Q: The target is an HTH araC/xylS-type domain-containing protein from Hydrocarboniphaga effusa: MNRLDGDPGASVAASRRASGTSLRMLEARAFIEAHFTHPITPTRIARHVGLATPLLNREFQRAFGESPRQVLMNCRMRAAHDRLADGTPTTEVALQVGYHSDRTFAADYRKWLSAAQ

The starting antibody Fv, numbered sequentially along each chain, is: VH: QVQLVQSGGEVKKPGASVKVSCKASGYDFKNGILSWVRQAPGQGLEWMGWILLNADLAKYAQKVQGRVSMTIDTHTSTANMELRSLRSDDTAVYYCAKRHYKRTGSGRYYTELVWGQGTTVTVSS VL: DVVMTQSPLSLPVTLGQPASISCRSSQSLLNNQGSNYLSWFQQRPGQSPRRLIYKASNRDSGVPDRFSGSGSGTDFTLKISRVEAEDVGVYYCMQPSEFGYTFGGGTKVEIK

Backbone model:
């Protein structure tokens, strides 16, 4: 079981930007950033902050402009990119960042790379 | 032992294309990133791009975007880089590089970044 | 593009003495997991490059322990604790961001 520490600078920036955003939405985002290598779902995230899943999705989108799934995928892709750049085999990287399918990993990585161009 | 063996040097005229090959021996070309790096005479290293071998997905340096293609033939364990519309400032030694993986007797992976021997491409009128 | 700046450009060294090479990036290389993604390469005269260090401080396989990397954020250092004749060559830092990889301009290490 991997424990992932969040980026302290990102947490501080999120708190400042979110003056008026509920503490639950900040906590939901922090949970994703700390646990993205595990098989978390919007339902698991919603349970962490004591909300129904549809409400989490709506309020999270309102607060951050991204869905919980989008934030999760971005966290995973950043970590994956860094490990691929070091030369870690793709099959290991996909597993390390929480994917069960190399095909799904490659598809999401392609999307992430396209957004960075 | 893992080796990356590159195709031989080439002399080209401006406007032509060149294809540099990089053949692996001693392992499967299914996993990870293979990078292409060039070095003009007397100059530093310049990244050209990489290909993600299992997805046939490539990322190219902006300077050569639109002129370069990187591909893989898994049957022959050969990566290819094609550079089109050649200019005199494309004269360089072109290298491929890939990290290889080895399982030791203790079951550990260790990895080392392996480089090809380099391919000299000369573009002159 | 992330710009990588090395200093010095040329580094004359005495055998057996330490040497130090600096690299500065235009953007932080510290990722969201607390790791710095910076590599160091060595190129001996007439040879292909060789990676020495990845993730700022990790020696690649087969690299002697006289080479060490340090630094964080935008400022990084490669040290050779006791320079040997085989350490002559050009040293490059490199960052591997999703926008594209970029190398520093190089530091030429020569024996005095």

A: Every structure here, and every gain, loss or tie, is computed rather than measured.

Q: Will the target be bound less tightly after heavy Tyr101→Asn?

A: Yes, less tightly, by prediction. This CDR-H3 tyrosine rests against target Pro89. Asparagine yields no reliable pose, perhaps because it cannot replace the ring's packing surface.

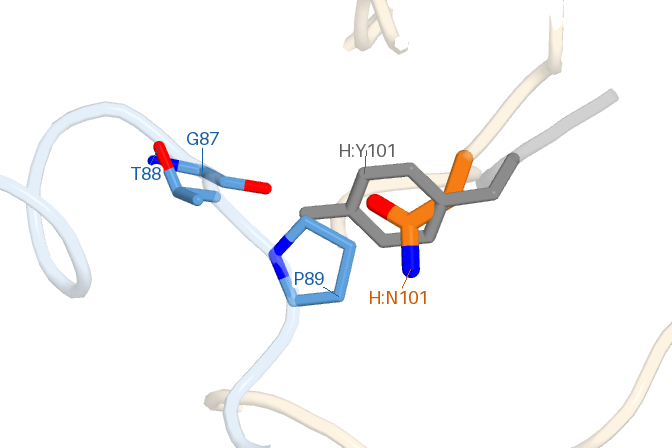
Heavy Tyr101→Asn near target Gly87, Thr88 and Pro89, with the old side chain gray, the new orange and the target blue. The close-ups each come from a single predicted structure, whose polar contacts are dashed; some don't hold up in repeat predictions, and the text doesn't count them.

Q: Does heavy Ile33→Trp improve on the incumbent, the best design so far?

A: No, predicted binding declines sharply. The CDR-H1 isoleucine touches target Leu84. The variant cannot be placed confidently, suggesting tryptophan is too bulky.

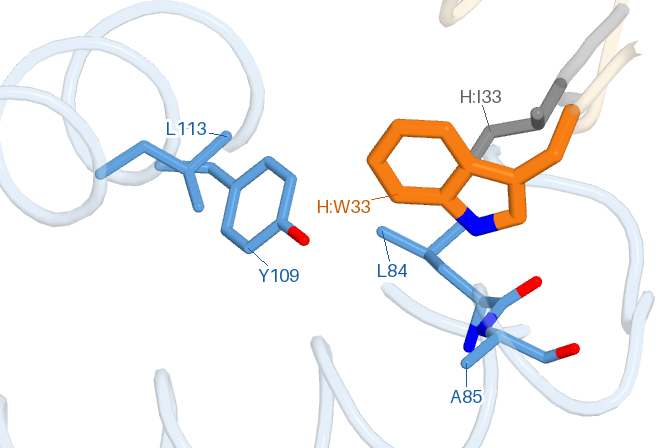
Heavy Ile33→Trp near target Leu84, Ala85, Tyr109 and Leu113.

Q: Does heavy Asn54→His retain, exceed or fall short of the incumbent's binding?

A: It falls far short in the predictions. This CDR-H2 asparagine nestles against target Thr90 and hydrogen-bonds to it. Histidine leaves the pose uncertain; its ring may not fit that geometry.

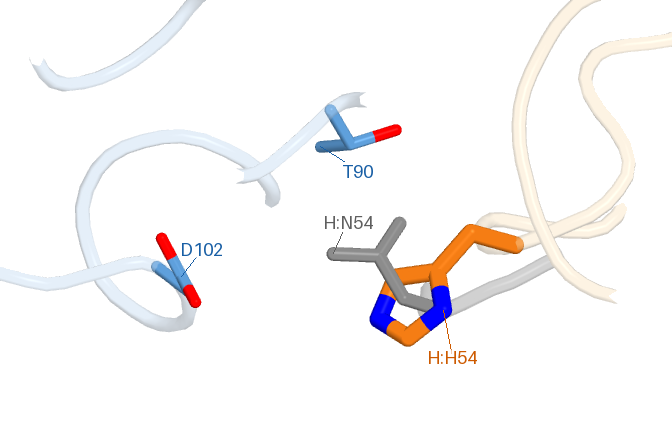
Heavy Asn54→His near target Thr90 and Asp102.

Q: Is the binder worse after heavy Ile33→Val + light Asn32→Arg?

A: Yes, it is predicted to bind far worse, with no dependable pose. Beforehand, heavy Ile33 meets target Leu84, while light Asn32 only grazes target Cys75 and Arg78. Lost packing or charge repulsion could contribute, but neither replacement is isolated.

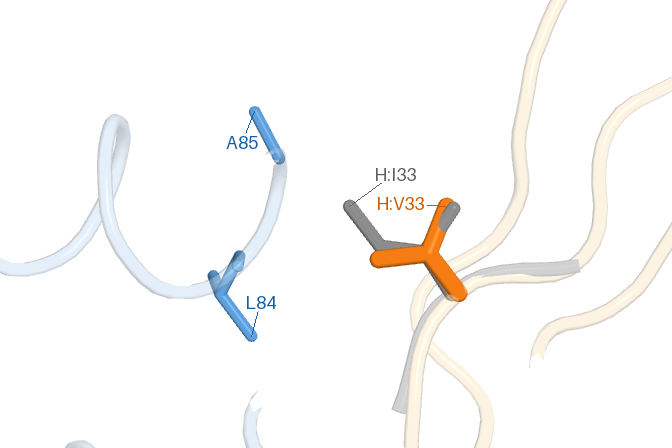
Heavy Ile33→Val near target Leu84 and Ala85.

Q: Does light Tyr37→Ile compromise binding?

A: No, it is a predicted improvement and becomes the incumbent. The CDR-L1 tyrosine lies against target Asp82 and Asp86; isoleucine keeps only Asp82. Light Asn31 gains packing against target Asp82, while light Asn32 meets target Arg78 and hydrogen-bonds to the Cys75 backbone. A smaller side chain may let the loop settle closer.

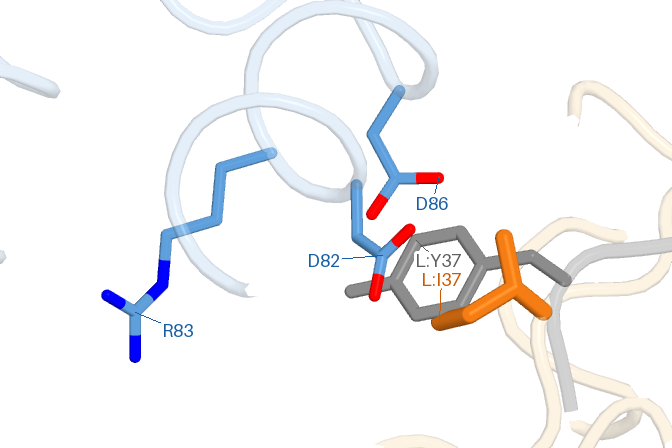
Light Tyr37→Ile near target Asp82, Arg83 and Asp86.

Q: Will heavy Ala55→Met loosen binding?

A: No, modelled binding is about equally tight, so alanine stays. Methionine preserves the backbone hydrogen bond to target Arg110 and reaches target Thr90 and Ala106. However, heavy Asn54 loses its packing against Thr90, possibly cancelling the gain.

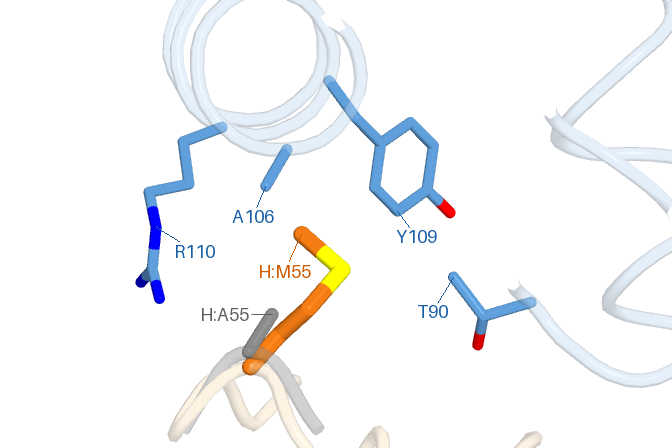
Heavy Ala55→Met near target Thr90, Ala106, Tyr109 and Arg110.

Q: Does heavy Leu57→Gln improve binding?

A: No, computed binding drops steeply, and the pose is unresolved. This CDR-H2 leucine sits against target Tyr109, Arg110 and Leu113, a largely greasy surface that probably suits a polar amide poorly.

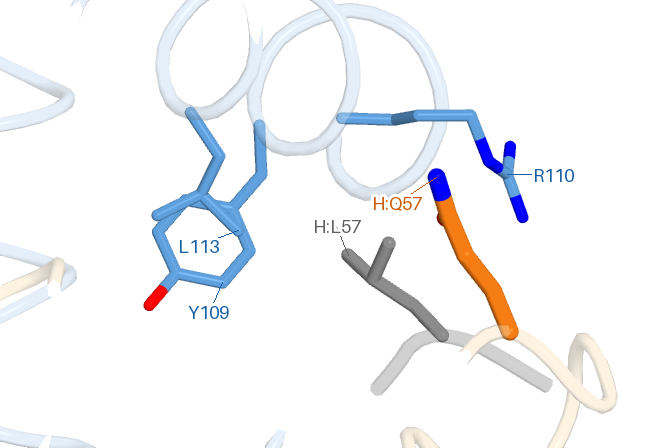
Heavy Leu57→Gln, laid onto the earlier design's pose, near target Tyr109, Arg110 and Leu113.

Q: How does heavy Asn31→Asp + heavy Thr111→Gly measure up to the incumbent?

A: It exceeds it in predicted binding, and both replacements carry forward. In CDR-H1, aspartate keeps asparagine's packing against target Pro89 and Thr90, and its hydrogen bonds to Thr90 and the Thr90 and Thr91 backbones, losing the one to Thr91's side chain. Heavy Gly32 loses its bond to target Thr90, and light Asn32 its packing against target Arg78. Heavy position 111 has no lasting contact either way. The contacts don't explain the gain, and neither replacement earns sole credit.

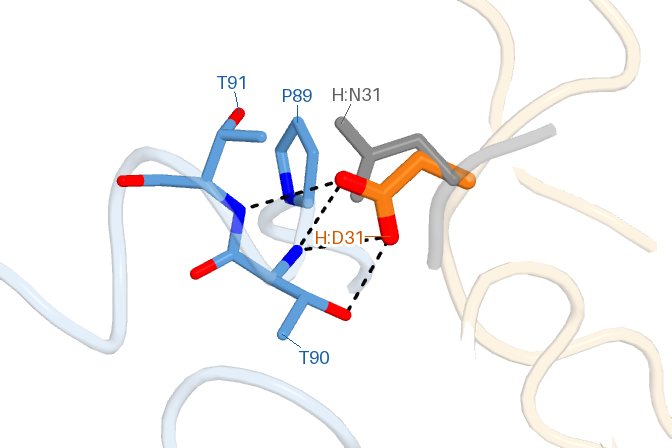
Heavy Asn31→Asp near target Pro89, Thr90 and Thr91.

Q: Is the binder worse after heavy Gly32→Gln + heavy Tyr110→Phe?

A: Yes, far worse by prediction. Glycine only brushes target Pro89 and Thr90. Glutamine presses against Pro89, but heavy Asp31 trades its side-chain hydrogen bonds to target Thr90 and Thr91 for a backbone-to-backbone bond with Thr90. Glutamine may distort the loop, although heavy position 110, without steady contact before or after, could matter indirectly.

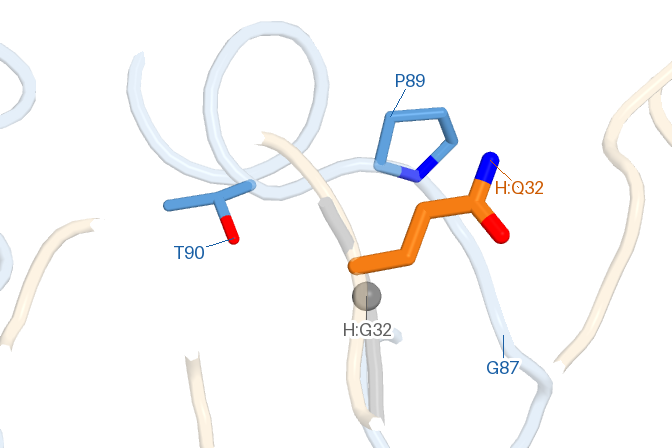
Heavy Gly32→Gln near target Gly87, Pro89 and Thr90.

Q: Does heavy Ala55→Gly + light Asn31→Asp compromise binding?

A: Yes, severely in the predictions, leaving no trustworthy pose. Light Asn31 hydrogen-bonds to target Asp82, which would probably repel an aspartate. Glycine might also loosen the heavy backbone where it bonds to target Arg110. The two effects cannot be separated.

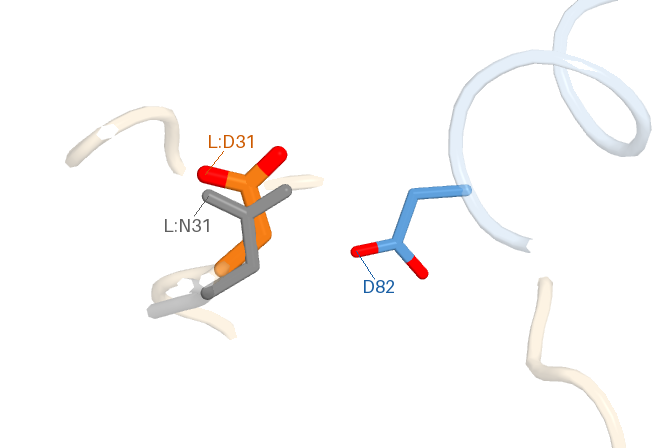
Light Asn31→Asp, laid onto the earlier design's pose, near target Asp82.

Q: Will the target be held less tightly after light Pro96→Asn?

A: Yes, much less tightly as modelled, with uncertain placement. This CDR-L3 proline touches target Ala85, and its backbone hydrogen-bonds to target His81. Its rigid ring may hold the loop in shape for both.

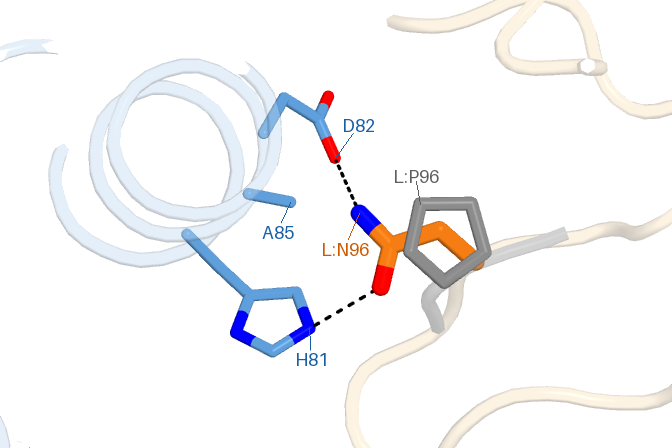
Light Pro96→Asn near target His81, Asp82 and Ala85.

Q: Does heavy Arg108→Lys improve on the incumbent?

A: No, predicted binding is on a par, so arginine stays. It has no stable contact here, whereas lysine forms a salt bridge with target Glu92. Light Asn32 meanwhile loses target Phe36, which may offset the benefit.

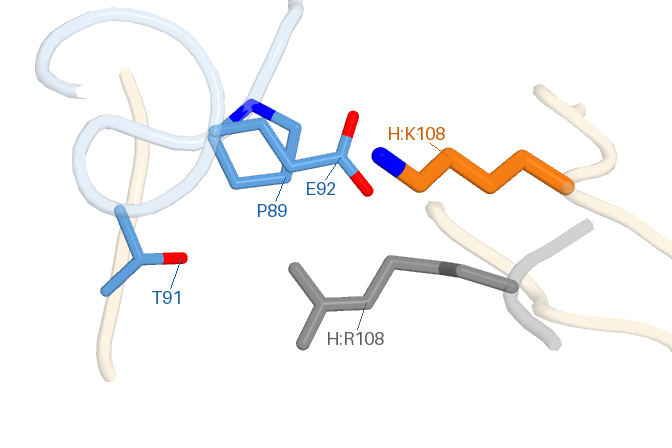
Heavy Arg108→Lys near target Pro89, Thr91 and Glu92.

Q: Does heavy Leu52→Trp retain, exceed or fall short of the incumbent's binding?

A: It is expected to fall far short. This CDR-H2 leucine fits against target Leu84 and Tyr109. Tryptophan gives no convincing pose, probably through crowding.

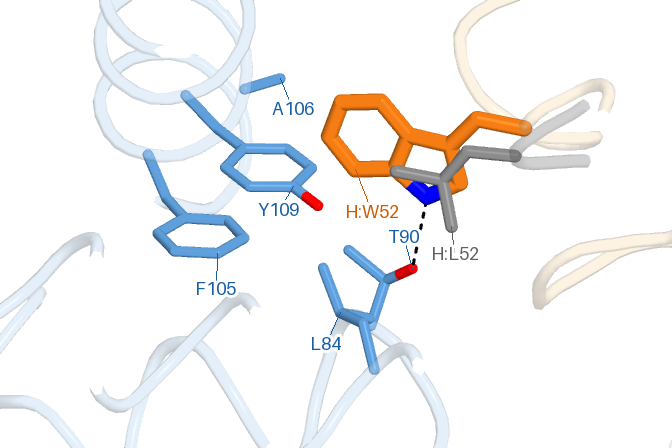
Heavy Leu52→Trp near target Leu84, Thr90, Phe105, Ala106 and Tyr109.

Q: Is the binder worse after light Asn31→Arg?

A: No, it is predicted to bind better and becomes the incumbent. The hydrogen bond to target Asp82 becomes a salt bridge, and arginine also lies along target Arg78 despite their like charges. Nearby contacts shift: light Ser97 gains a backbone bond to target His81, while CDR-L1 loses bonds to target Cys75 and Arg83. Complementing Asp82's charge plausibly drives the gain.

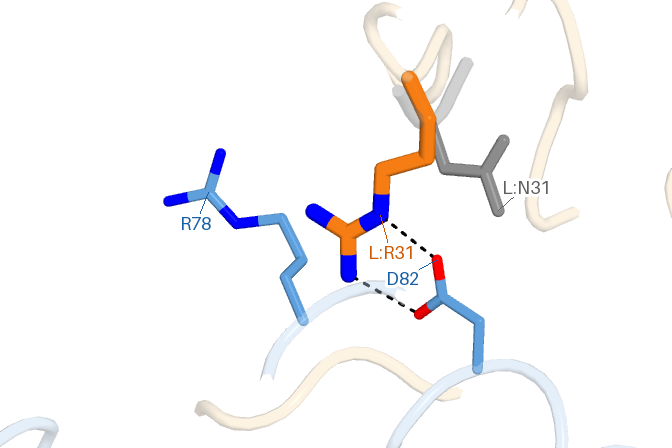
Light Asn31→Arg near target Arg78 and Asp82.

Q: Does heavy Ile33→Phe compromise binding?

A: Yes, modelled binding weakens. Phenylalanine keeps the contact with target Leu84 and adds His81, so lost contacts don't explain it. As with tryptophan, an aromatic ring may fit this space poorly.

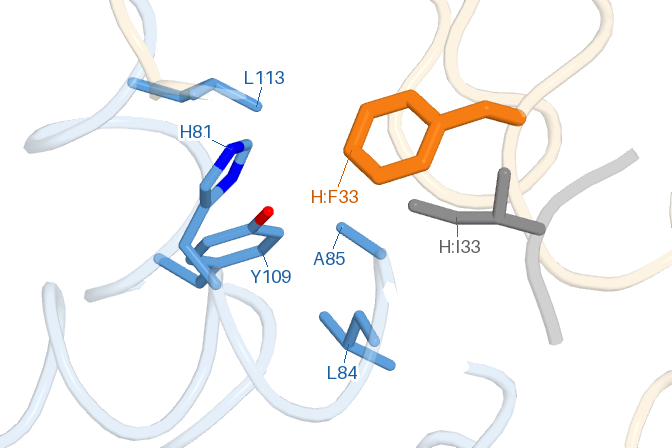
Heavy Ile33→Phe near target His81, Leu84, Ala85, Tyr109 and Leu113.

Q: Will binding be less tight after light Gln33→Glu?

A: No, about equally tight by prediction, so glutamine stays. It touches target Phe36 and hydrogen-bonds to the backbone of target Glu33. Glutamate loses both and sits near the like-charged target Asp82. Heavy Arg108 also loses the salt bridge it now has with target Glu92. New packing by heavy Tyr101 and heavy Tyr109 may compensate.

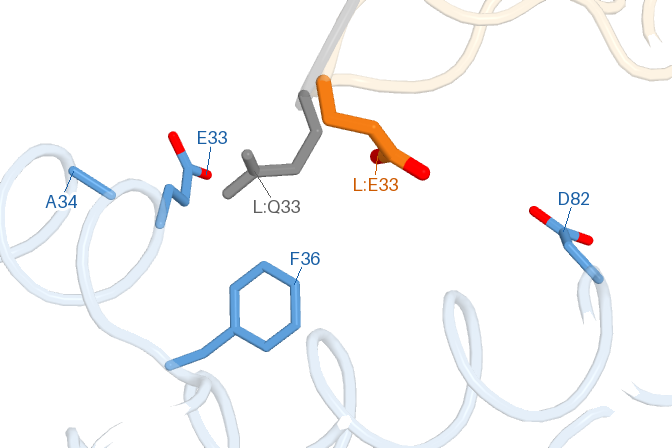
Light Gln33→Glu near target Glu33, Ala34, Phe36 and Asp82.

Q: Which design is best overall?

A: The one carrying light Tyr37→Ile + heavy Asn31→Asp + heavy Thr111→Gly + light Asn31→Arg. It has a confidently modelled interface and is predicted to bind far better than the start.

Its sequence is: VH: QVQLVQSGGEVKKPGASVKVSCKASGYDFKDGILSWVRQAPGQGLEWMGWILLNADLAKYAQKVQGRVSMTIDTHTSTANMELRSLRSDDTAVYYCAKRHYKRTGSGRYYGELVWGQGTTVTVSS VL: DVVMTQSPLSLPVTLGQPASISCRSSQSLLRNQGSNILSWFQQRPGQSPRRLIYKASNRDSGVPDRFSGSGSGTDFTLKISRVEAEDVGVYYCMQPSEFGYTFGGGTKVEIK

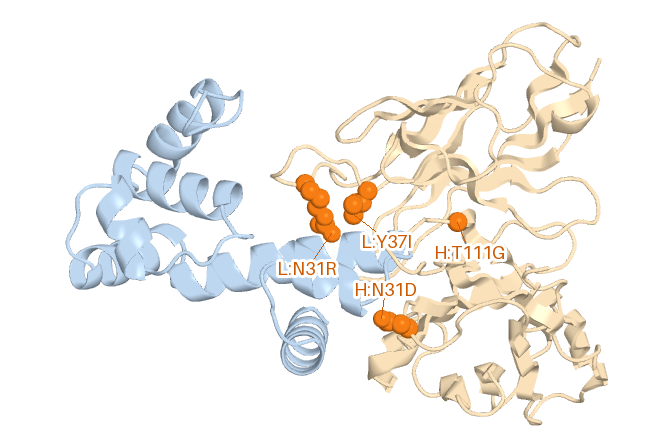
The final complex, target pale blue and binder pale orange, with side chains that differ from the start as orange spheres.

Q: What does this target want from a binder?

A: On the heavy chain, the predictions favor medium-sized aliphatic residues, Ile33, Leu52 and Leu57, against the target's Leu84, Tyr109 and Leu113 patch. They favor compact hydrogen-bonding residues, heavy Asp31 and Asn54, at target Thr90, and heavy Tyr101's ring against target Pro89. On the light chain, they favor positive Arg31 and aliphatic Ile37 at target Asp82, and rigid Pro96 beside target His81 and Ala85.

They disfavor aromatics at heavy 33, tryptophan at heavy 52, histidine at heavy 54, and polar amides at heavy 57, heavy 101 or light 96. Paired steps also cast doubt on enlarging heavy Gly32 or putting an acid at light 31. Extra contacts alone do not ensure better predicted binding.